# Ranking nanobody variants against YafY

The target is the DNA-binding transcriptional regulator YafY from Bacillales, possibly just one domain of it.

Target sequence: MLRQLQRYLMENRPVEVIYLDRQGQTSKRRLRLHSVDKGYVKAYCYSRRAYRLFALDRILAIAPVSRHA

Starting nanobody, numbered sequentially along the chain: EVQVVESGGGLVQPGGSLRLSCAASGFPPGVEVGFMAWYRQAPGNQHERVAIITLFGATVYRDSVKGRFTISRDNAKNTGYLQMNSLKSEDTAVYYCATGGMFSLSLRESDYYWGQGTQVTVSS

Co-folded model of the target and the binder:
Amino acid sequence: MLRQLQRYLMENRPVEVIYLDRQGQTSKRRLRLHSVDKGYVKAYCYSRRAYRLFALDRILAIAPVSRHA
Amino acid sequence: EVQVVESGGGLVQPGGSLRLSCAASGFPPGVEVGFMAWYRQAPGNQHERVAIITLFGATVYRDSVKGRFTISRDNAKNTGYLQMNSLKSEDTAVYYCATGGMFSLSLRESDYYWGQGTQVTVSS
């Protein structure tokens, strides 16, 4: 996952993740990755219209955004 | 073909312990198991998630099992475990392992890979 995450960051393209919050809720988030530091990803979250921090160890799945979706 | 197989269920007295195992196999080369989760379903109830562990080891537990159950995984073996201590009659259920590939973007539980279930019975 880390190697793939770094590739998406370098390509500056949007991704979707399945994210597990501390309350155990899963959600799909569309993100534009900005940086990775100390186990966190700073990314623009399209649904929140803001930059947010996401814990790397809480990402369940990640893939690039499909151009036809 | 992806297969998920649970084991370790059985009959135990209240206060006892069991360890469940979940073996996942058949993922395509280069595809990692992204998460492993344990669900349970008692007769007459909807299934409920008991615990989940991510690839990097973050865990979430249902409140009713917190402190009694411990989820773990061995990524080299693609195997997950649920250590269940201090079992209560309320824990009686069929326990199911669910998993998903790291690149599978779905919130629908029906899209996960499910095992056949293992019965856990806590009775005096």

All structures and outcomes here are computed, with no assay behind them.

## Design 1: Leu105Ile

For Leu105Ile, the predicted outcome is essentially no change in affinity. Both side chains at this CDR3 position sit against two target strands, Glu16 to Ile18 and Ala61 to Ala63. With isoleucine, a hydrogen bond from the binder's backbone to target Lys28 gives way to packing. The start remains the incumbent, the best design so far.

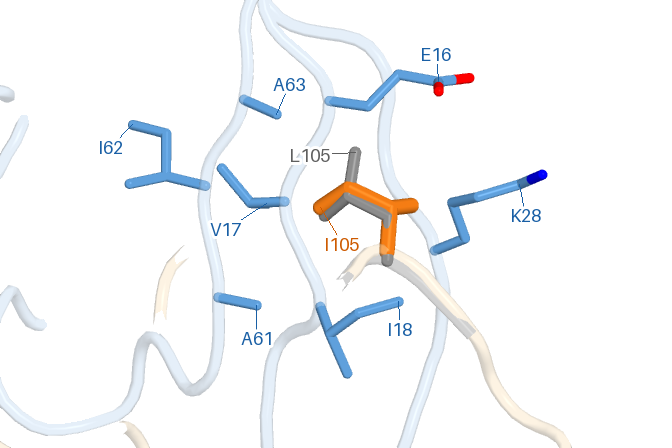
Leu105Ile (old side chain gray, new orange) among target residues (blue) including Ile18, Lys28 and Ile62. Only one of the repeated predictions is pictured each time, with dashes for its possible hydrogen bonds; the discussion ignores those that don't recur across predictions.

## Design 2: Thr54Glu

With Thr54Glu, modelled affinity goes sharply down. In CDR2, threonine hydrogen-bonds to the backbone of target Asp57 and rests against Asp57 and Leu60. The variant cannot be placed reliably, so its contacts are unknown, but a longer, acidic side chain plausibly fits poorly beside an aspartate.

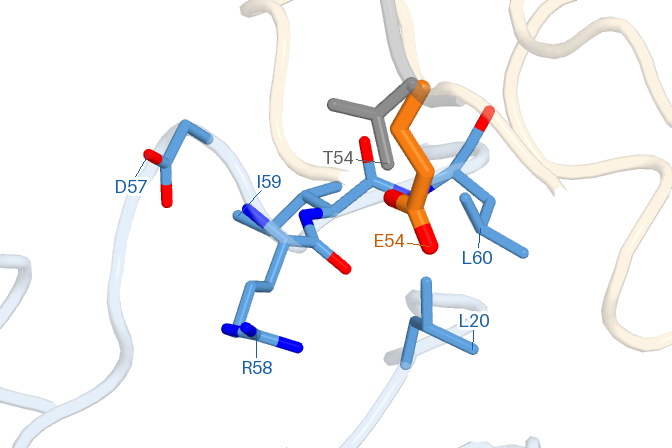
Thr54Glu laid onto the earlier pose, near target Asp57 and Leu60.

## Design 3: Thr54Tyr

So, Thr54Tyr versus the incumbent: the variant is predicted to bind far more weakly. Again, no dependable pose emerges. Tyrosine is neutral and has a hydroxyl, but its ring probably carries that group too far out to reproduce threonine's bond to target Asp57.

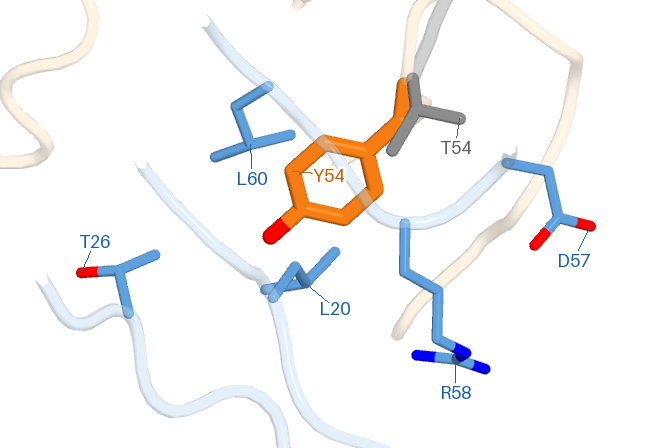
Thr54Tyr overlaid on the earlier pose, with target Leu20, Asp57 and Leu60.

## Design 4: Glu32Leu

The complex bearing Glu32Leu is expected to be about as tight as the incumbent's. This CDR1 glutamate only grazes target Met1, and leucine finds no consistent partner, so the extra hydrophobic surface apparently buys nothing. Binder Leu105 also loses its hydrogen bond to target Lys28. The swap is not kept.

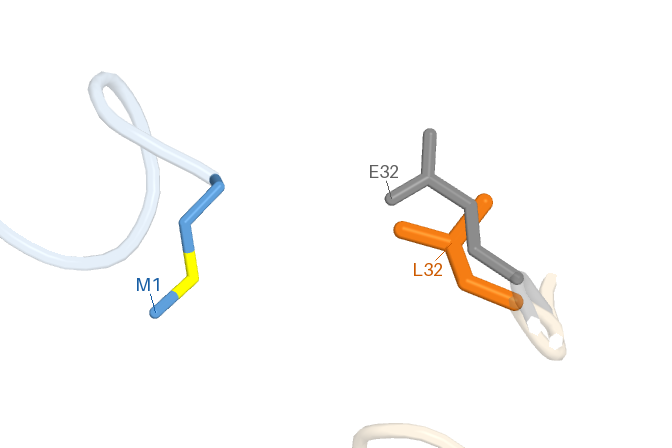
Glu32Leu beside target Met1.

## Design 5: Val60Asp

For Val60Asp, the prediction is little change in affinity. The CDR2 valine contacts target Leu20 and Gly24, while aspartate keeps only Gly24. Binder Leu105's bond to target Lys28 disappears again, suggesting that neither lost contact is essential. The incumbent stays.

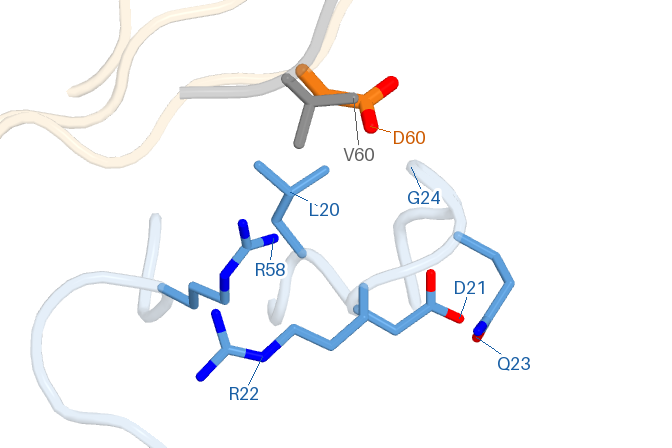
Val60Asp near target Leu20 through Gly24.

## Design 6: Thr54Ile

Thr54Ile sends computed affinity steeply down. Isoleucine is beta-branched like threonine, but it is larger and has no hydroxyl to offer the backbone of target Asp57. Its placement is uncertain too. Together, the three replacements suggest that this site needs both small size and a hydrogen-bond donor.

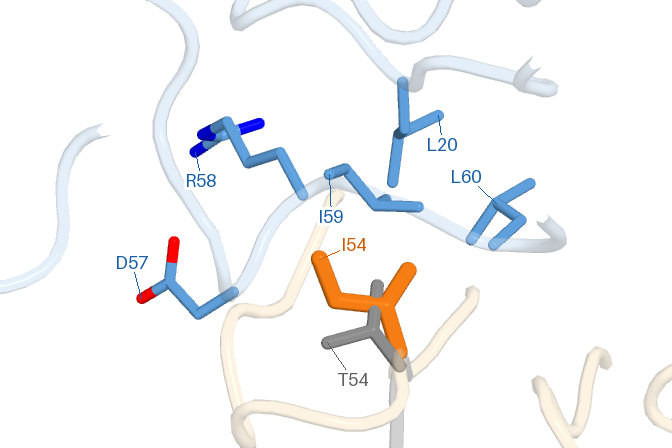
Thr54Ile superimposed on the earlier pose, near target Asp57 through Leu60.

## Design 7: Phe103Asn

Set against the incumbent, Phe103Asn is predicted to bind much more tightly. The CDR3 phenylalanine leans on target Gln4, whereas asparagine merely brushes Ile62. Next door, binder Met102 gains packing against target Leu60 and Ala61, although binder Ile52 loses contact with Leu60.

Since asparagine contributes so little directly, removing the ring may let its neighbour settle onto the target strand. This design becomes the incumbent.

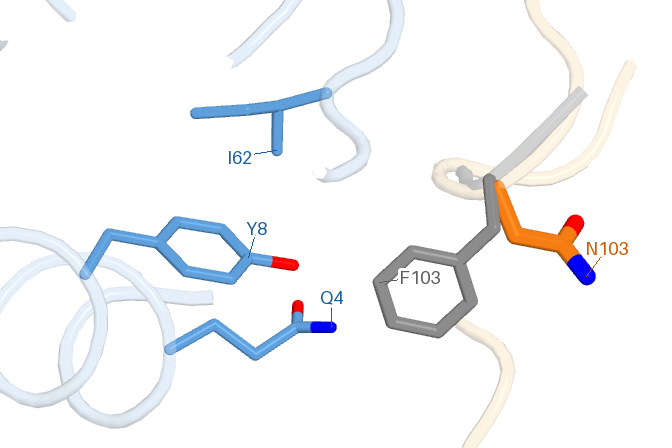
Phe103Asn with target Gln4, Tyr8 and Ile62.

## Design 8: Leu105Phe

The modelled complex with Leu105Phe is far looser than the incumbent's. Phenylalanine preserves the backbone hydrogen bond to target Lys28 but loses Val17 and Ile18. A broad, flat ring seems to fit this patch less well than a branched aliphatic group.

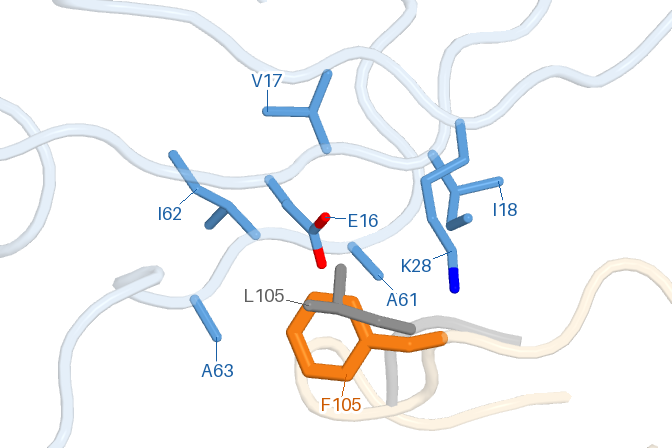
Leu105Phe among target residues including Val17, Ile18 and Ala63.

## Design 9: Leu105Ile

For Leu105Ile, now alongside binder Asn103, the predicted outcome is a gain of affinity. Isoleucine retains leucine's packing on both target strands and again trades the Lys28 hydrogen bond for packing.

The same exchange is neutral in the starting design, so these contacts alone don't explain the gain. Asn103 may alter how the loop sits. The swap is carried forward.

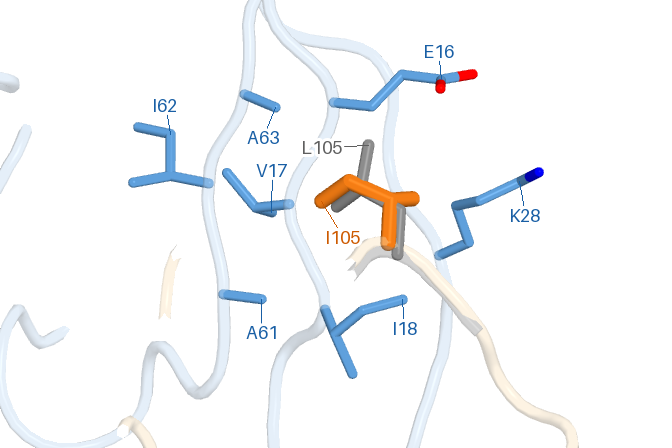
Leu105Ile against target Glu16 to Ile18, Lys28 and Ala61 to Ala63.

## Design 10: Gly34Ala

With Gly34Ala, predicted affinity falls a long way. The CDR1 glycine lightly touches target Ile59 and Leu60, and alanine touches only Leu60. Such faint contacts hardly account for the loss. Perhaps there is no room for a methyl group, or the backbone needs glycine's flexibility.

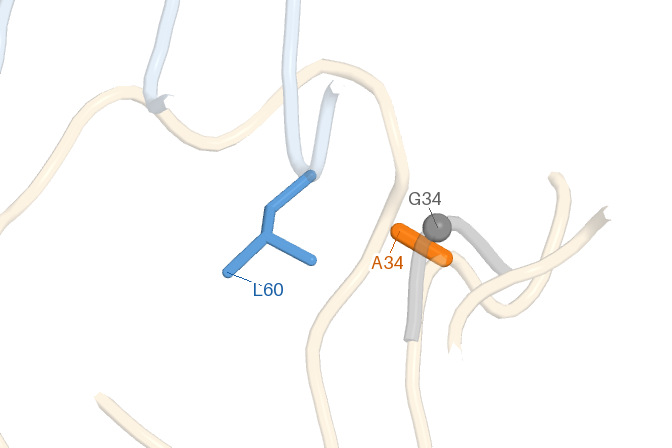
Gly34Ala next to target Leu60.

## Design 11: Met102Val

So, Met102Val versus the incumbent: weaker binding is expected. The backbone-to-backbone hydrogen bond from CDR3 to target Ile62 survives, but valine contacts target Met1 instead of Leu60 and Ala61. It probably lacks the reach to cover that strand, and methionine stays.

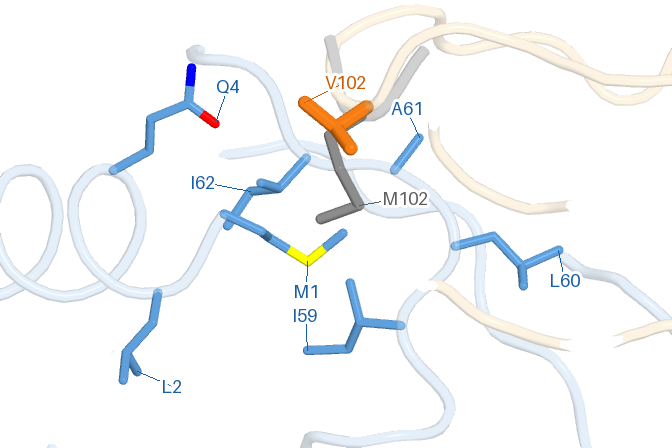
Met102Val with target Met1, Leu60, Ala61 and Ile62.

## Design 12: Ser106Gly

The complex carrying Ser106Gly is predicted to be much looser than the incumbent's. Either CDR3 residue only skims target Ile18, while binder Phe56 shifts from target Leu2 to target Leu56. The local contacts offer no explanation, though glycine could make the loop too mobile between binder Ile105 and Leu107.

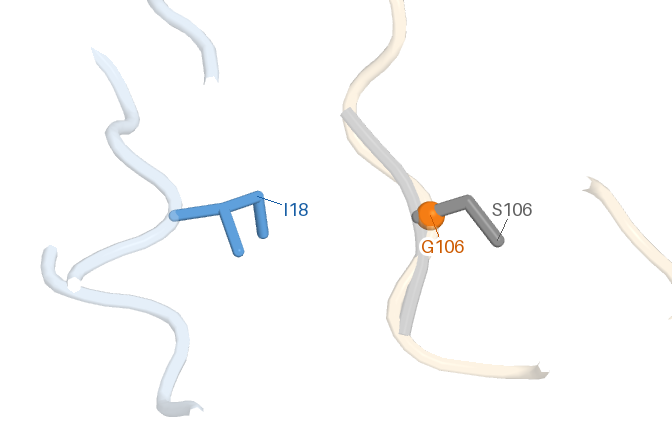
Ser106Gly beside target Ile18.

## Design 13: Leu107Tyr

For Leu107Tyr, the computed outcome is a large loss of affinity. This CDR3 leucine lies across target Ile18, Thr26, Ser27 and Lys28. Tyrosine loses Thr26 and Ser27, suggesting that its ring cannot nestle along the strand. Binder Phe56 also loses target Leu2.

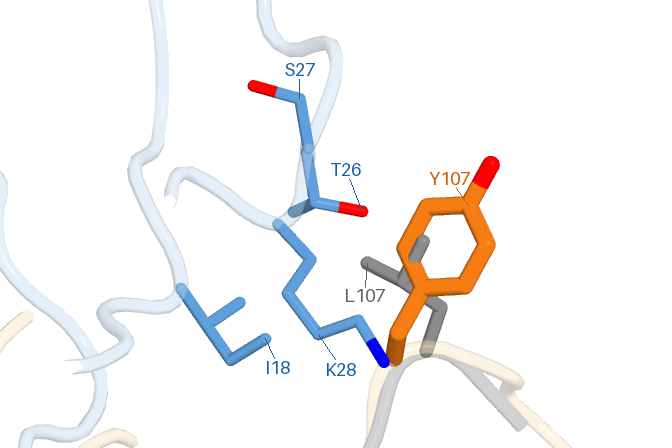
Leu107Tyr with target Ile18 and Thr26 to Lys28.

## Design 14: Gly101Tyr

Gly101Tyr brings modelled affinity down. Both CDR3 residues make only glancing contact with target Leu60 and Ala61, and binder Phe56 again loses target Leu2. The ring adds no real packing and may disturb a loop shape that glycine allows.

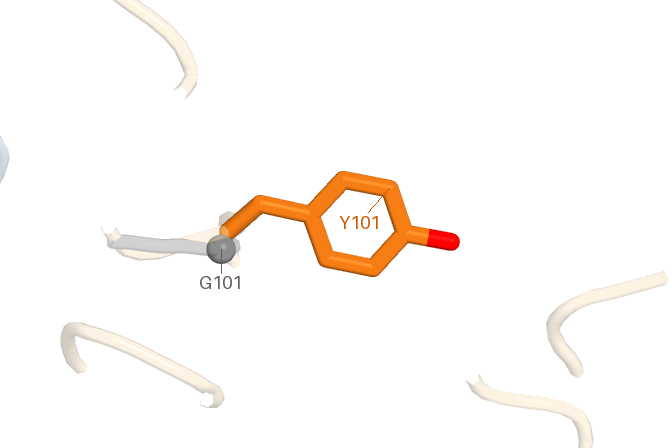
Gly101Tyr, with no target residue close enough to draw.

## Design 15: Phe56Leu

Compared with the incumbent, Phe56Leu is predicted to bind more tightly. The CDR2 phenylalanine contacts target Leu2 and Asp57, while leucine contacts target Met1, Leu56 and Asp57. The smaller side chain may fit better between the target's N-terminus and short helix. This is the new incumbent.

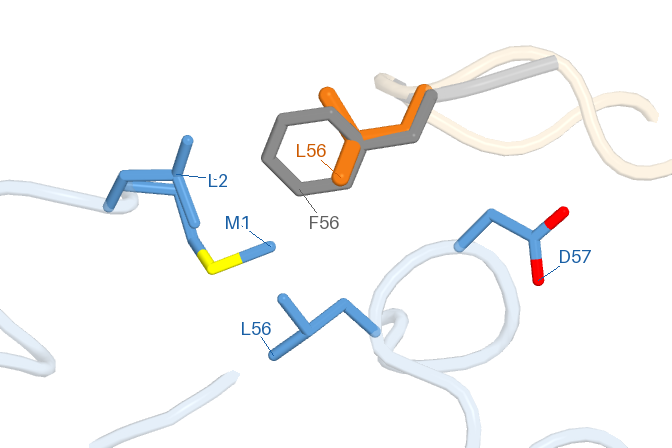
Binder Phe56Leu with target Met1, Leu2, Leu56 and Asp57.

## Design 16: Val60Asn

The complex with Val60Asn is expected to differ little in strength from the incumbent's. Asparagine loses target Leu20, keeps Gly24 and hydrogen-bonds to the backbone of Arg22. Binder Thr59 gains a backbone bond to target Arg58, while binder Thr54 stops packing against target Asp57. The new bonds may simply offset the lost packing, and the swap is dropped.

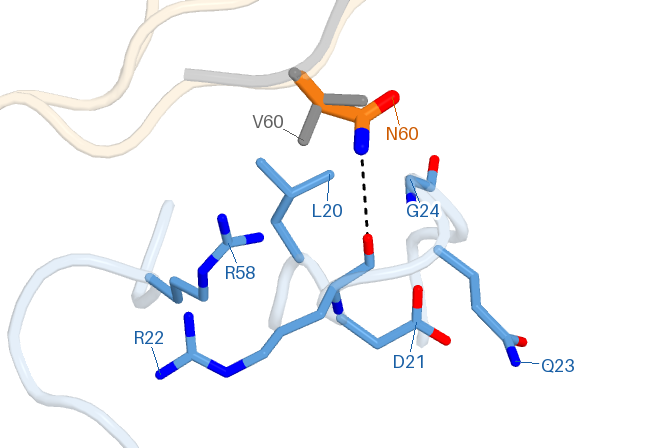
Val60Asn near target Leu20, Arg22, Gly24 and Arg58.

## Design 17: Ser104Arg

For Ser104Arg, the predicted outcome is roughly unchanged affinity. The CDR3 serine grazes target Ile18 and Ala61, and arginine grazes only Ala61. Its charge probably points into solvent. Serine is retained.

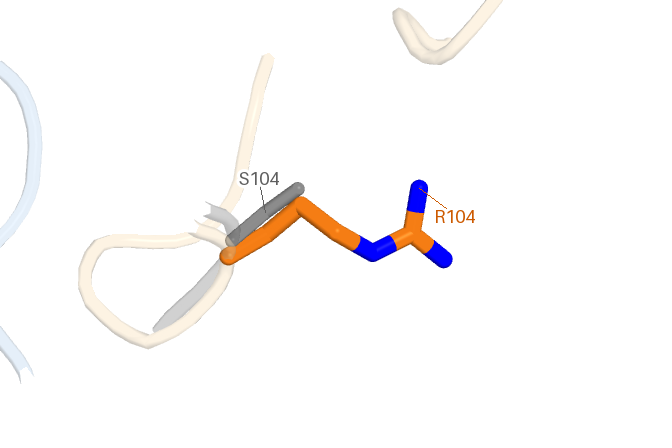
Ser104Arg, with no target residue near enough to show.

## Design 18: Leu107Val

With Leu107Val, computed affinity stays about flat. Valine keeps target Ile18, Thr26 and Ser27 but loses Lys28, and binder Ala58 loses target Arg58. Read beside the tyrosine variant, this suggests that covering target Thr26 and Ser27 matters more than reaching Lys28. The incumbent stands.

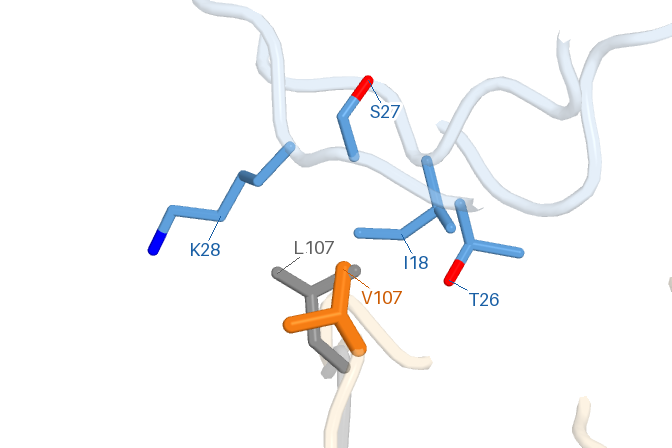
Leu107Val against target Ile18 and Thr26 to Lys28.

## What this target wants

The best design combines Phe56Leu, Phe103Asn and Leu105Ile. Its interface is confidently modelled, and it is predicted to bind far better than the start.

Final sequence: EVQVVESGGGLVQPGGSLRLSCAASGFPPGVEVGFMAWYRQAPGNQHERVAIITLLGATVYRDSVKGRFTISRDNAKNTGYLQMNSLKSEDTAVYYCATGGMNSISLRESDYYWGQGTQVTVSS

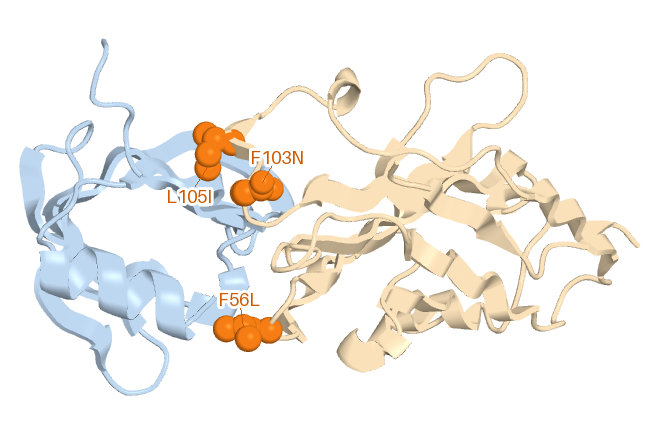
The whole final complex, target pale blue and binder pale orange, with side chains that differ from the start as orange spheres.

The predictions favor aliphatic CDR3 side chains on the target's strands: a long methionine at 102, whose backbone pairs with target Ile62, isoleucine at 105, and leucine or valine at 107. At binder position 103, they prefer asparagine to phenylalanine.

In CDR2, they favor Thr54 bonding to the backbone of target Asp57, with leucine at binder position 56. Binder Phe35, Arg49 and Ile52 also support the final interface, though no swap tests them. Binder positions 32, 60 and 104 tolerate the swaps tried.

On the binder, the predictions argue against aromatic rings at 101, 105 and 107, shortening Met102 to valine, and replacing Thr54. They also favor keeping Gly34 and Ser106, which seem to matter despite making so little contact.